Mutational analysis of an antibody Fv designed against ribosomal protein eL30

Target, large ribosomal subunit protein eL30: MSAADKKSKKAMESINSRLALVMKSGKYSMGYKQTLKTLRSGKAKLVIIANNTPSLRKSLIEYYAMLAKAGVHHYSGNNIELGTACGKYFRVCSLSITDPGDSDIIKNVPAEGGQ

Starting Fv: VH: EVKLHQSGAELVNPGASVKISCKAPGYTSDFSGFEWVKQRPGHGLEWIGEINPENGKANYNEKFKDKATFTADTSSNTAYMQLSSLTSDDSAVYYCAKEQFAYWGQGTTVTVSS VL: DIELTQSPSSMYASLGERVTITCKASQDTMGDLNWFQQKPGKSPKTLIYHASRLKDGVPSRFSGSGSGQDYSLIISSLEFEDMGIYYCLQAFDGPKTFGGGTKLELK

Computed backbone of the complex, before any changes:
Amino acid sequence: MSAADKKSKKAMESINSRLALVMKSGKYSMGYKQTLKTLRSGKAKLVIIANNTPSLRKSLIEYYAMLAKAGVHHYSGNNIELGTACGKYFRVCSLSITDPGDSDIIKNVPAEGGQ
Amino acid sequence: EVKLHQSGAELVNPGASVKISCKAPGYTSDFSGFEWVKQRPGHGLEWIGEINPENGKANYNEKFKDKATFTADTSSNTAYMQLSSLTSDDSAVYYCAKEQFAYWGQGTTVTVSS
Amino acid sequence: DIELTQSPSSMYASLGERVTITCKASQDTMGDLNWFQQKPGKSPKTLIYHASRLKDGVPSRFSGSGSGQDYSLIISSLEFEDMGIYYCLQAFDGPKTFGGGTKLELK
């Protein structure tokens, strides 16, 4: 594993524990359609996008996040790893956090669209 | 242990159709769709297809695209699979599943008389 | 389509024995591989998801390992209730596919 890979793994482990706390104490929606829905309704505060999300979908999420002034985190793992980080049995390509609960995840991720 | 509830066994004539229901309990995730699986006696498991939760469309195994039709009623958290033009090769146990097979139905036996 | 080849197709093992069942994929499944147990007359029961994650409620004697094309299910100390047929499934790409199964019988 290269030095860059080790640094990326450490960052992902930090985000993973914050995600786990959101899953326990916060509110969220999962999937591309749900992510866009919560951005359009203004409820999403942070969206997280797996690294293997198709580029068109990723770009559209980024666009709606910019309009909604929601943060975007580009997860370093794929949709399997993100699903596991969220404690799910299925793959998660993207999710939106509407209430971070006890997690400090939002204050460590800058908002898209000039936040 | 069984977490999804499927409709009961069917004994049908060749050429007929059958519709199998699968009800998921409320504790299963709304962010995953339903899966359908066929198991013939003494054979392994075959994936029939799924309903994609993002677009609500069915994604069929090519082998079953002319055999199976999926529908769903989100208000009752119930999925349906219709099997058409039944032959003896369609005699099997059919399972539904959810959350990438984390939860399975009890199975529905379909027997096509010869 | 991704083909999954399980080995062995059947085996006998004694109580307390360590049992290993393998699943080889025709191409990389990126860890999107599950293991199931099926007892006669019952629906499958998920043991392992995402290659190595133990599903809630499954005894800790079960574990999964592997990556890429090569995966294993391990029972650290066989118990009588572990008899049945074990299947792997890949859900990474194309139609989802199951392995042919491994029948585990008491010696």

The site on eL30 comprised a loop (Lys88, Tyr89, Phe90, Arg91), a strand (Tyr28, Ser29, Met30) and helical residues (Lys33, Gln34, Ile80, Glu81, Thr84). Binder residues are marked VH or VL and numbered sequentially along each chain. All structures and binding outcomes described here were computed rather than measured.

The first candidate, VH Phe31→Tyr/Glu99→Asp/Gln100→Asn, had stronger predicted binding than the starting Fv and became the current lead. In CDR-H1, VH Tyr31 kept the phenylalanine's contacts with target Ser29 and Met30, traded Gln34 for Phe90, and hydrogen-bonded to the backbone of target Tyr28. In CDR-H3, VH Asp99 drew back from target Phe90, while VH Asn100 stayed against it and added a hydrogen bond to the target Tyr89 backbone. VH Glu54 lost its contact with target Lys33. Either new hydrogen bond could have helped, but this candidate did not separate them.

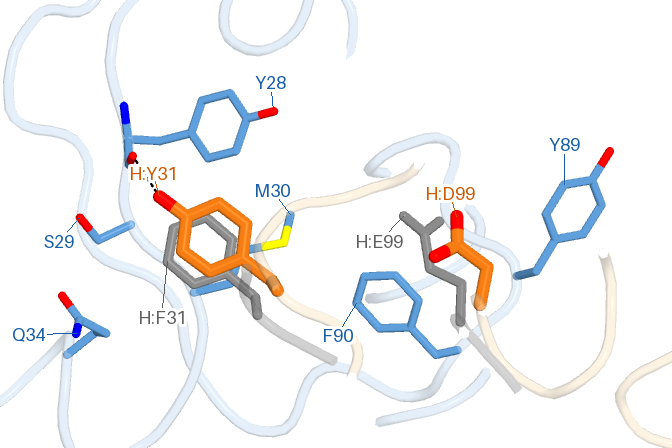
VH Phe31→Tyr/Glu99→Asp near target Tyr28, Met30 and Phe90, with old side chains in gray, new ones in orange and target residues in blue. Each close-up shows one of several predicted models, with close polar atoms joined by dashes; the text counts only contacts that most of the models share.

VL Ala91→Gln, in CDR-L3, produced a large predicted loss. The alanine had only grazed target Arg91, and the mutant could not be placed reliably on the target. A longer side chain may not have fitted here.

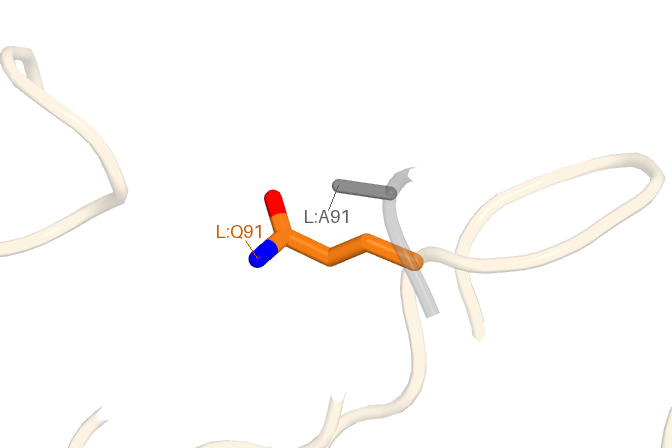
The site of VL Ala91→Gln.

With the framework mutation VL Tyr49→Arg, predicted affinity decreased sharply. The tyrosine had rested against target Tyr89, and no dependable complex emerged with arginine. A flexible, charged side chain was probably a poor substitute in this aromatic contact.

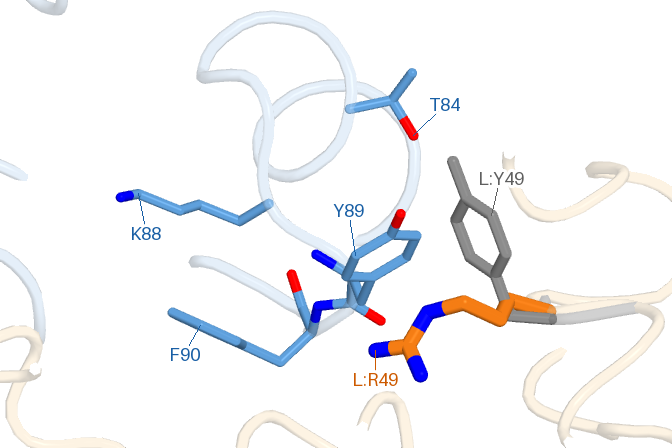
VL Tyr49→Arg, superimposed on the earlier pose, with target Thr84, Lys88, Tyr89 and Phe90.

VL Ala91→Asp ranked far lower than the current lead. Although an acid might have paired with nearby target Arg91, the binding mode became uncertain. Together with the glutamine result, this suggested that the position preferred a small, nonpolar residue.

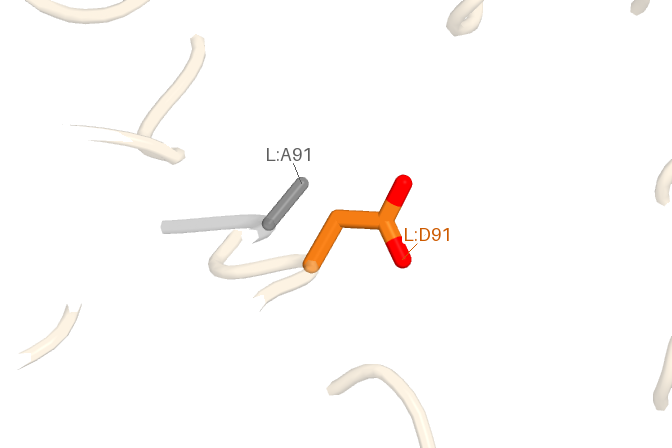
The site of VL Ala91→Asp.

The candidate VH Tyr31→Phe/Glu54→His/Asn100→Arg was expected to be a much weaker binder. It replaced the two residues that hydrogen-bonded to the target backbone at Tyr28 and Tyr89, along with a CDR-H2 glutamate that brushed target Gln34. No trustworthy pose was obtained. Added positive charge near a basic site was one possible cause, but no single mutation could be blamed.

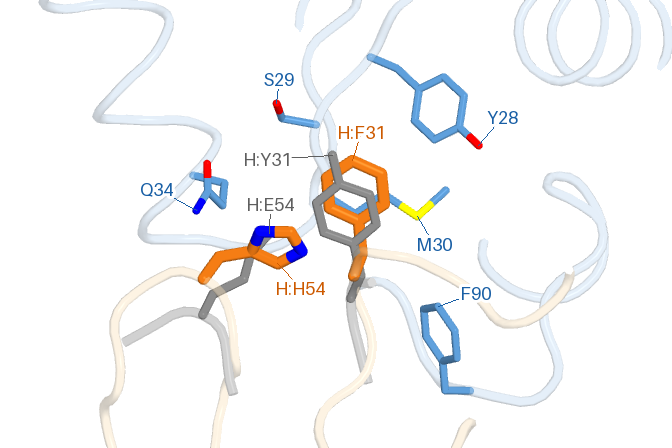
VH Tyr31→Phe/Glu54→His with target Tyr28, Ser29, Met30, Gln34 and Phe90.

VL Arg53→Tyr, in CDR-L2, gave a predicted gain and was carried forward. The arginine had lain against target Thr84, whereas the tyrosine reached both Thr84 and Ile80. Its ring probably covered this partly hydrophobic helical surface more fully.

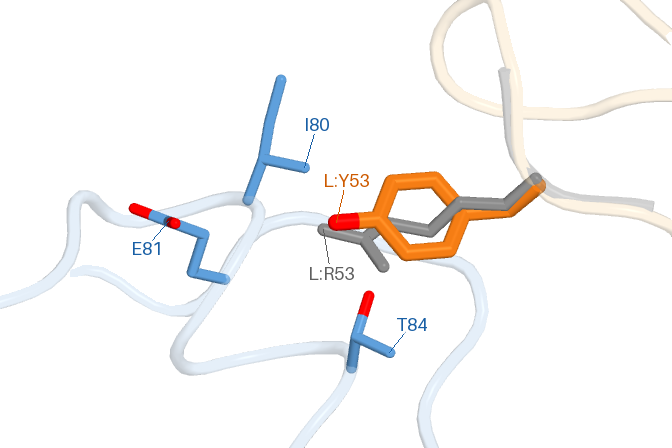
VL Arg53→Tyr beside target Ile80, Glu81 and Thr84.

At the same position, VL Tyr53→Val made predicted binding much weaker. Valine lost target Ile80 and scarcely reached Thr84, and a hydrogen bond from VL Asp56 to target Tyr89 disappeared. New hydrogen bonds from VL His50 to target Thr84 and from the VL Phe92 backbone to target Arg91 did not compensate. Hydrophobicity without reach appeared insufficient.

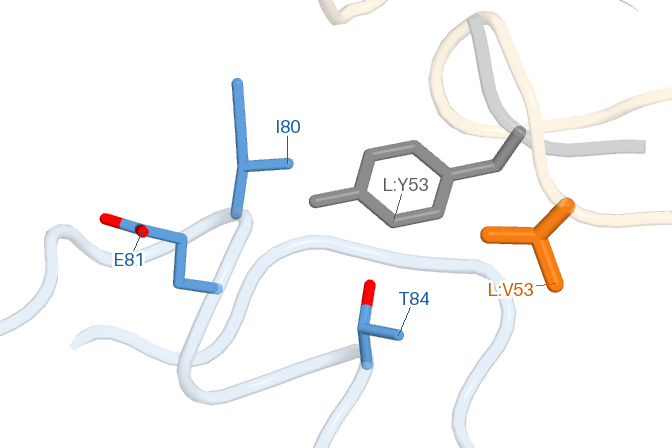
VL Tyr53→Val beside target Ile80, Glu81 and Thr84.

Predicted affinity decreased with VH Ser32→Gln, in CDR-H1. Both side chains sat against target Phe90, so the contacts did not explain the difference.

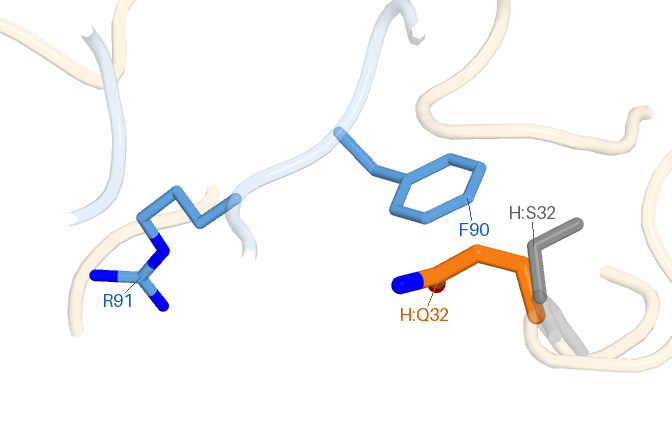
VH Ser32→Gln with target Phe90 and Arg91.

VL Gly31→Leu/Asp32→Lys/Lys55→Arg led to a large predicted loss and left the complex poorly defined. In the current lead, VL Gly31 had been marginally in contact with target Ile80, VL Lys55 had leaned on target Tyr89, and VL Asp32 in CDR-L1 had formed a salt bridge with target Arg91. Reversing that charge plausibly turned attraction into repulsion, although it was not tested alone.

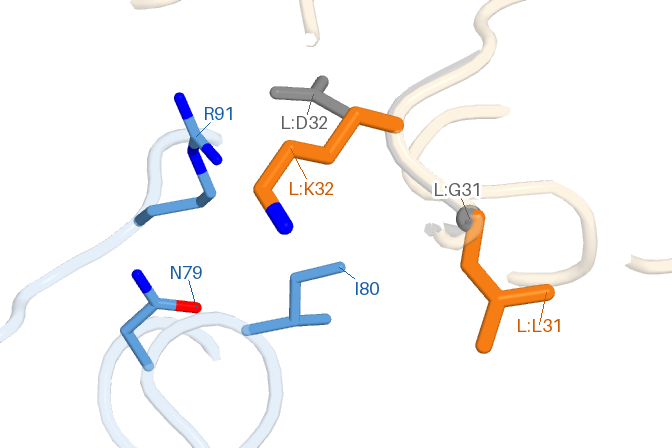
VL Gly31→Leu/Asp32→Lys, superimposed on the earlier pose, with target Asn79, Ile80 and Arg91.

The combination VH Tyr31→Gly/VL His50→Leu/VL Asp56→Phe ranked far lower. Glycine gave up all the tyrosine's contacts with the target strand and Phe90. VL Phe56 could not reproduce the aspartate's hydrogen bond to target Tyr89 and only skimmed that residue. VL Leu50 retained the histidine's contacts with target Ile80, Phe90 and Arg91.

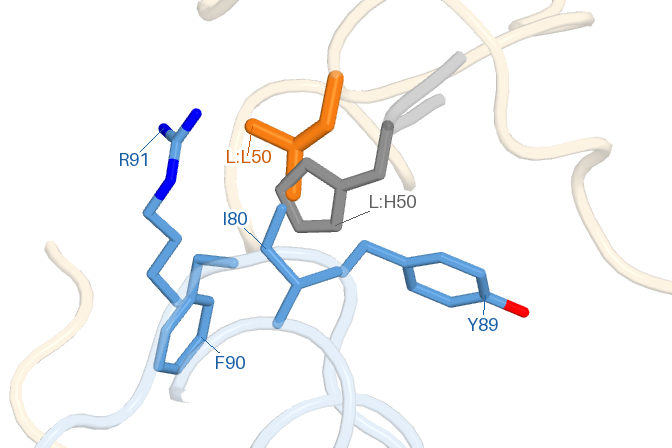
VL His50→Leu among target Ile80, Tyr89, Phe90 and Arg91.

On its own, VH Tyr31→Gly weakened predicted binding relative to the current lead. The hydrogen bond to target Tyr28 and the packing against Ser29, Met30 and Phe90 were again absent, and VH Ser29 also lost target Phe90. The loss was smaller than for the triple mutant, implying that one or both VL mutations had added to it.

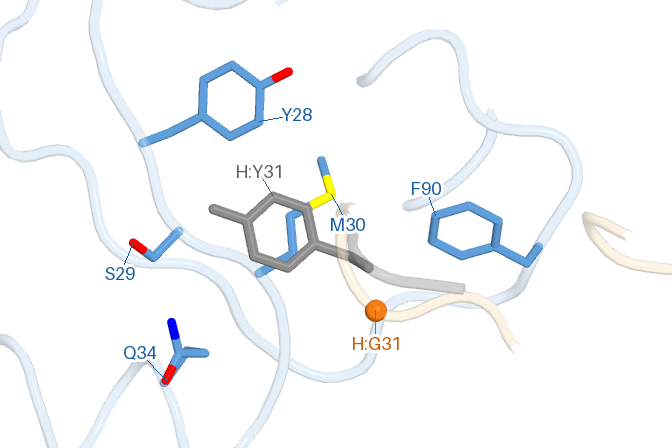
VH Tyr31→Gly with target Tyr28, Ser29, Met30, Gln34 and Phe90.

The double reversion VH Tyr31→Phe/Asp99→Glu left predicted affinity essentially unchanged, and the current lead was retained. VH Phe31 lacked the hydrogen bond but contacted target Tyr28, Ser29, Met30, Gln34 and Phe90, and either acid at VH 99 touched target Phe90. The ring at VH 31 therefore seemed more important than its hydroxyl. Indirectly, this pointed to VH Asn100 as the likeliest source of the first candidate's gain.

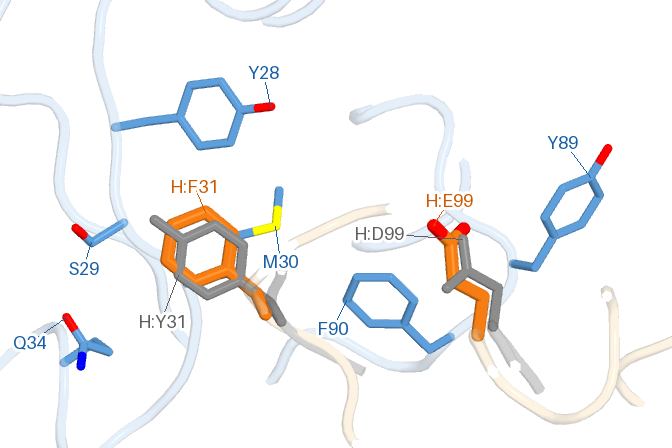
VH Tyr31→Phe/Asp99→Glu near target Tyr28, Met30, Tyr89 and Phe90.

VH Asp99→Lys/VL Met30→Trp was expected to be a far weaker binder. The aspartate had adjoined target Phe90, while the CDR-L1 methionine had made only glancing contact with target Ile80. Because the mutant found no reliable orientation, the effects of charge reversal and added bulk could not be told apart.

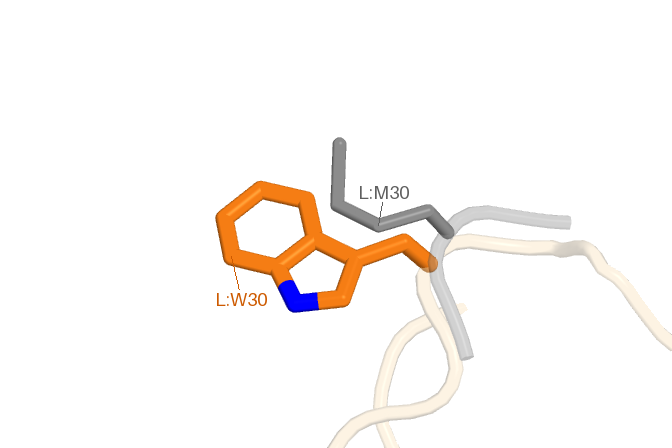
VL Met30→Trp, superimposed on the earlier pose.

With VH Asn55→Asp/VL Phe92→Val, predicted affinity increased, and both mutations entered the current lead. In CDR-H2, VH Asn55 had made no persistent target contact, whereas the aspartate formed a salt bridge with target Lys33. VL 92 remained at the fringe of target Arg91 with either side chain. The salt bridge was the more evident explanation, though neither mutation was isolated.

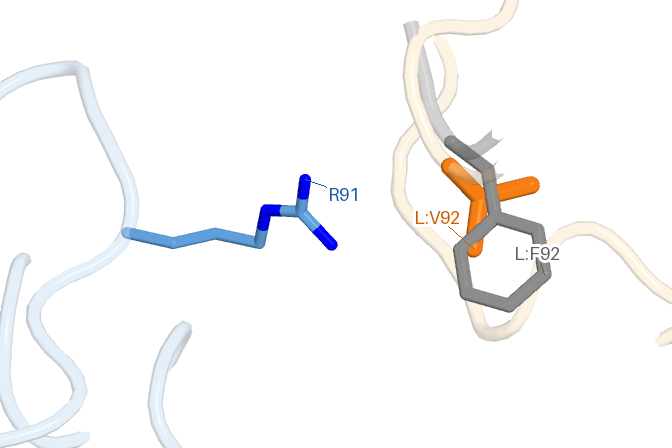
VL Phe92→Val beside target Arg91.

Predicted binding was much weaker for VH Ser29→Phe/VL Tyr49→Phe. VH Phe29 lost the serine's contact with target Phe90, while VL Phe49 still met target Tyr89. Elsewhere, VH Tyr103 left target Tyr89, and VL His50 exchanged its packing against target Phe90 and Arg91 for a hydrogen bond to the Tyr89 backbone. Either the added bulk or the missing hydroxyl may have disturbed the fit around the target loop.

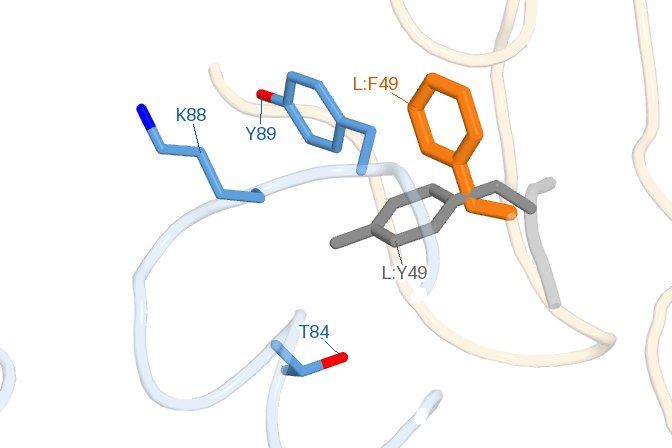
VL Tyr49→Phe with target Thr84, Lys88 and Tyr89.

The best design overall was: VH: EVKLHQSGAELVNPGASVKISCKAPGYTSDYSGFEWVKQRPGHGLEWIGEINPEDGKANYNEKFKDKATFTADTSSNTAYMQLSSLTSDDSAVYYCAKDNFAYWGQGTTVTVSS VL: DIELTQSPSSMYASLGERVTITCKASQDTMGDLNWFQQKPGKSPKTLIYHASYLKDGVPSRFSGSGSGQDYSLIISSLEFEDMGIYYCLQAVDGPKTFGGGTKLELK

It carried VH Phe31→Tyr/Asn55→Asp/Glu99→Asp/Gln100→Asn and VL Arg53→Tyr/Phe92→Val. It ranked far higher than the starting Fv, and its interface was modelled with moderate confidence.

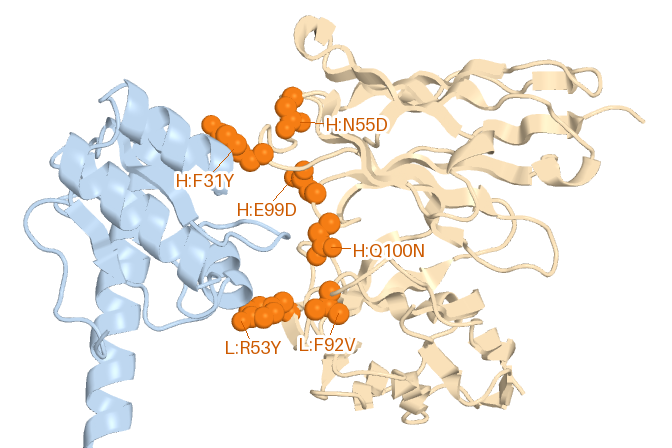
The final complex, with eL30 in pale blue, the Fv in pale orange and side chains that differ from the start as orange spheres.

Overall, the predictions favored a binder that enclosed the target's Tyr89–Arg91 loop. Target Tyr89 was held by VL Tyr49 and Lys55 and VH Ala102 and Tyr103, with hydrogen bonds from VL Asp56 and, to its backbone, VH Asn100. Target Phe90 was best bordered by small residues at VH 29 and 32, and target Arg91 was paired with an acid at VL 32. Around this core, the predictions favored an aromatic ring at VH 31 against the target strand, a tyrosine at VL 53 over target Thr84, and probably an acid at VH 55 facing target Lys33. They disfavored removing either ring or enlarging VL Ala91 or VH Ser32. Every candidate that introduced a new positive charge toward this basic site also ranked far lower, although most of those carried other mutations as well.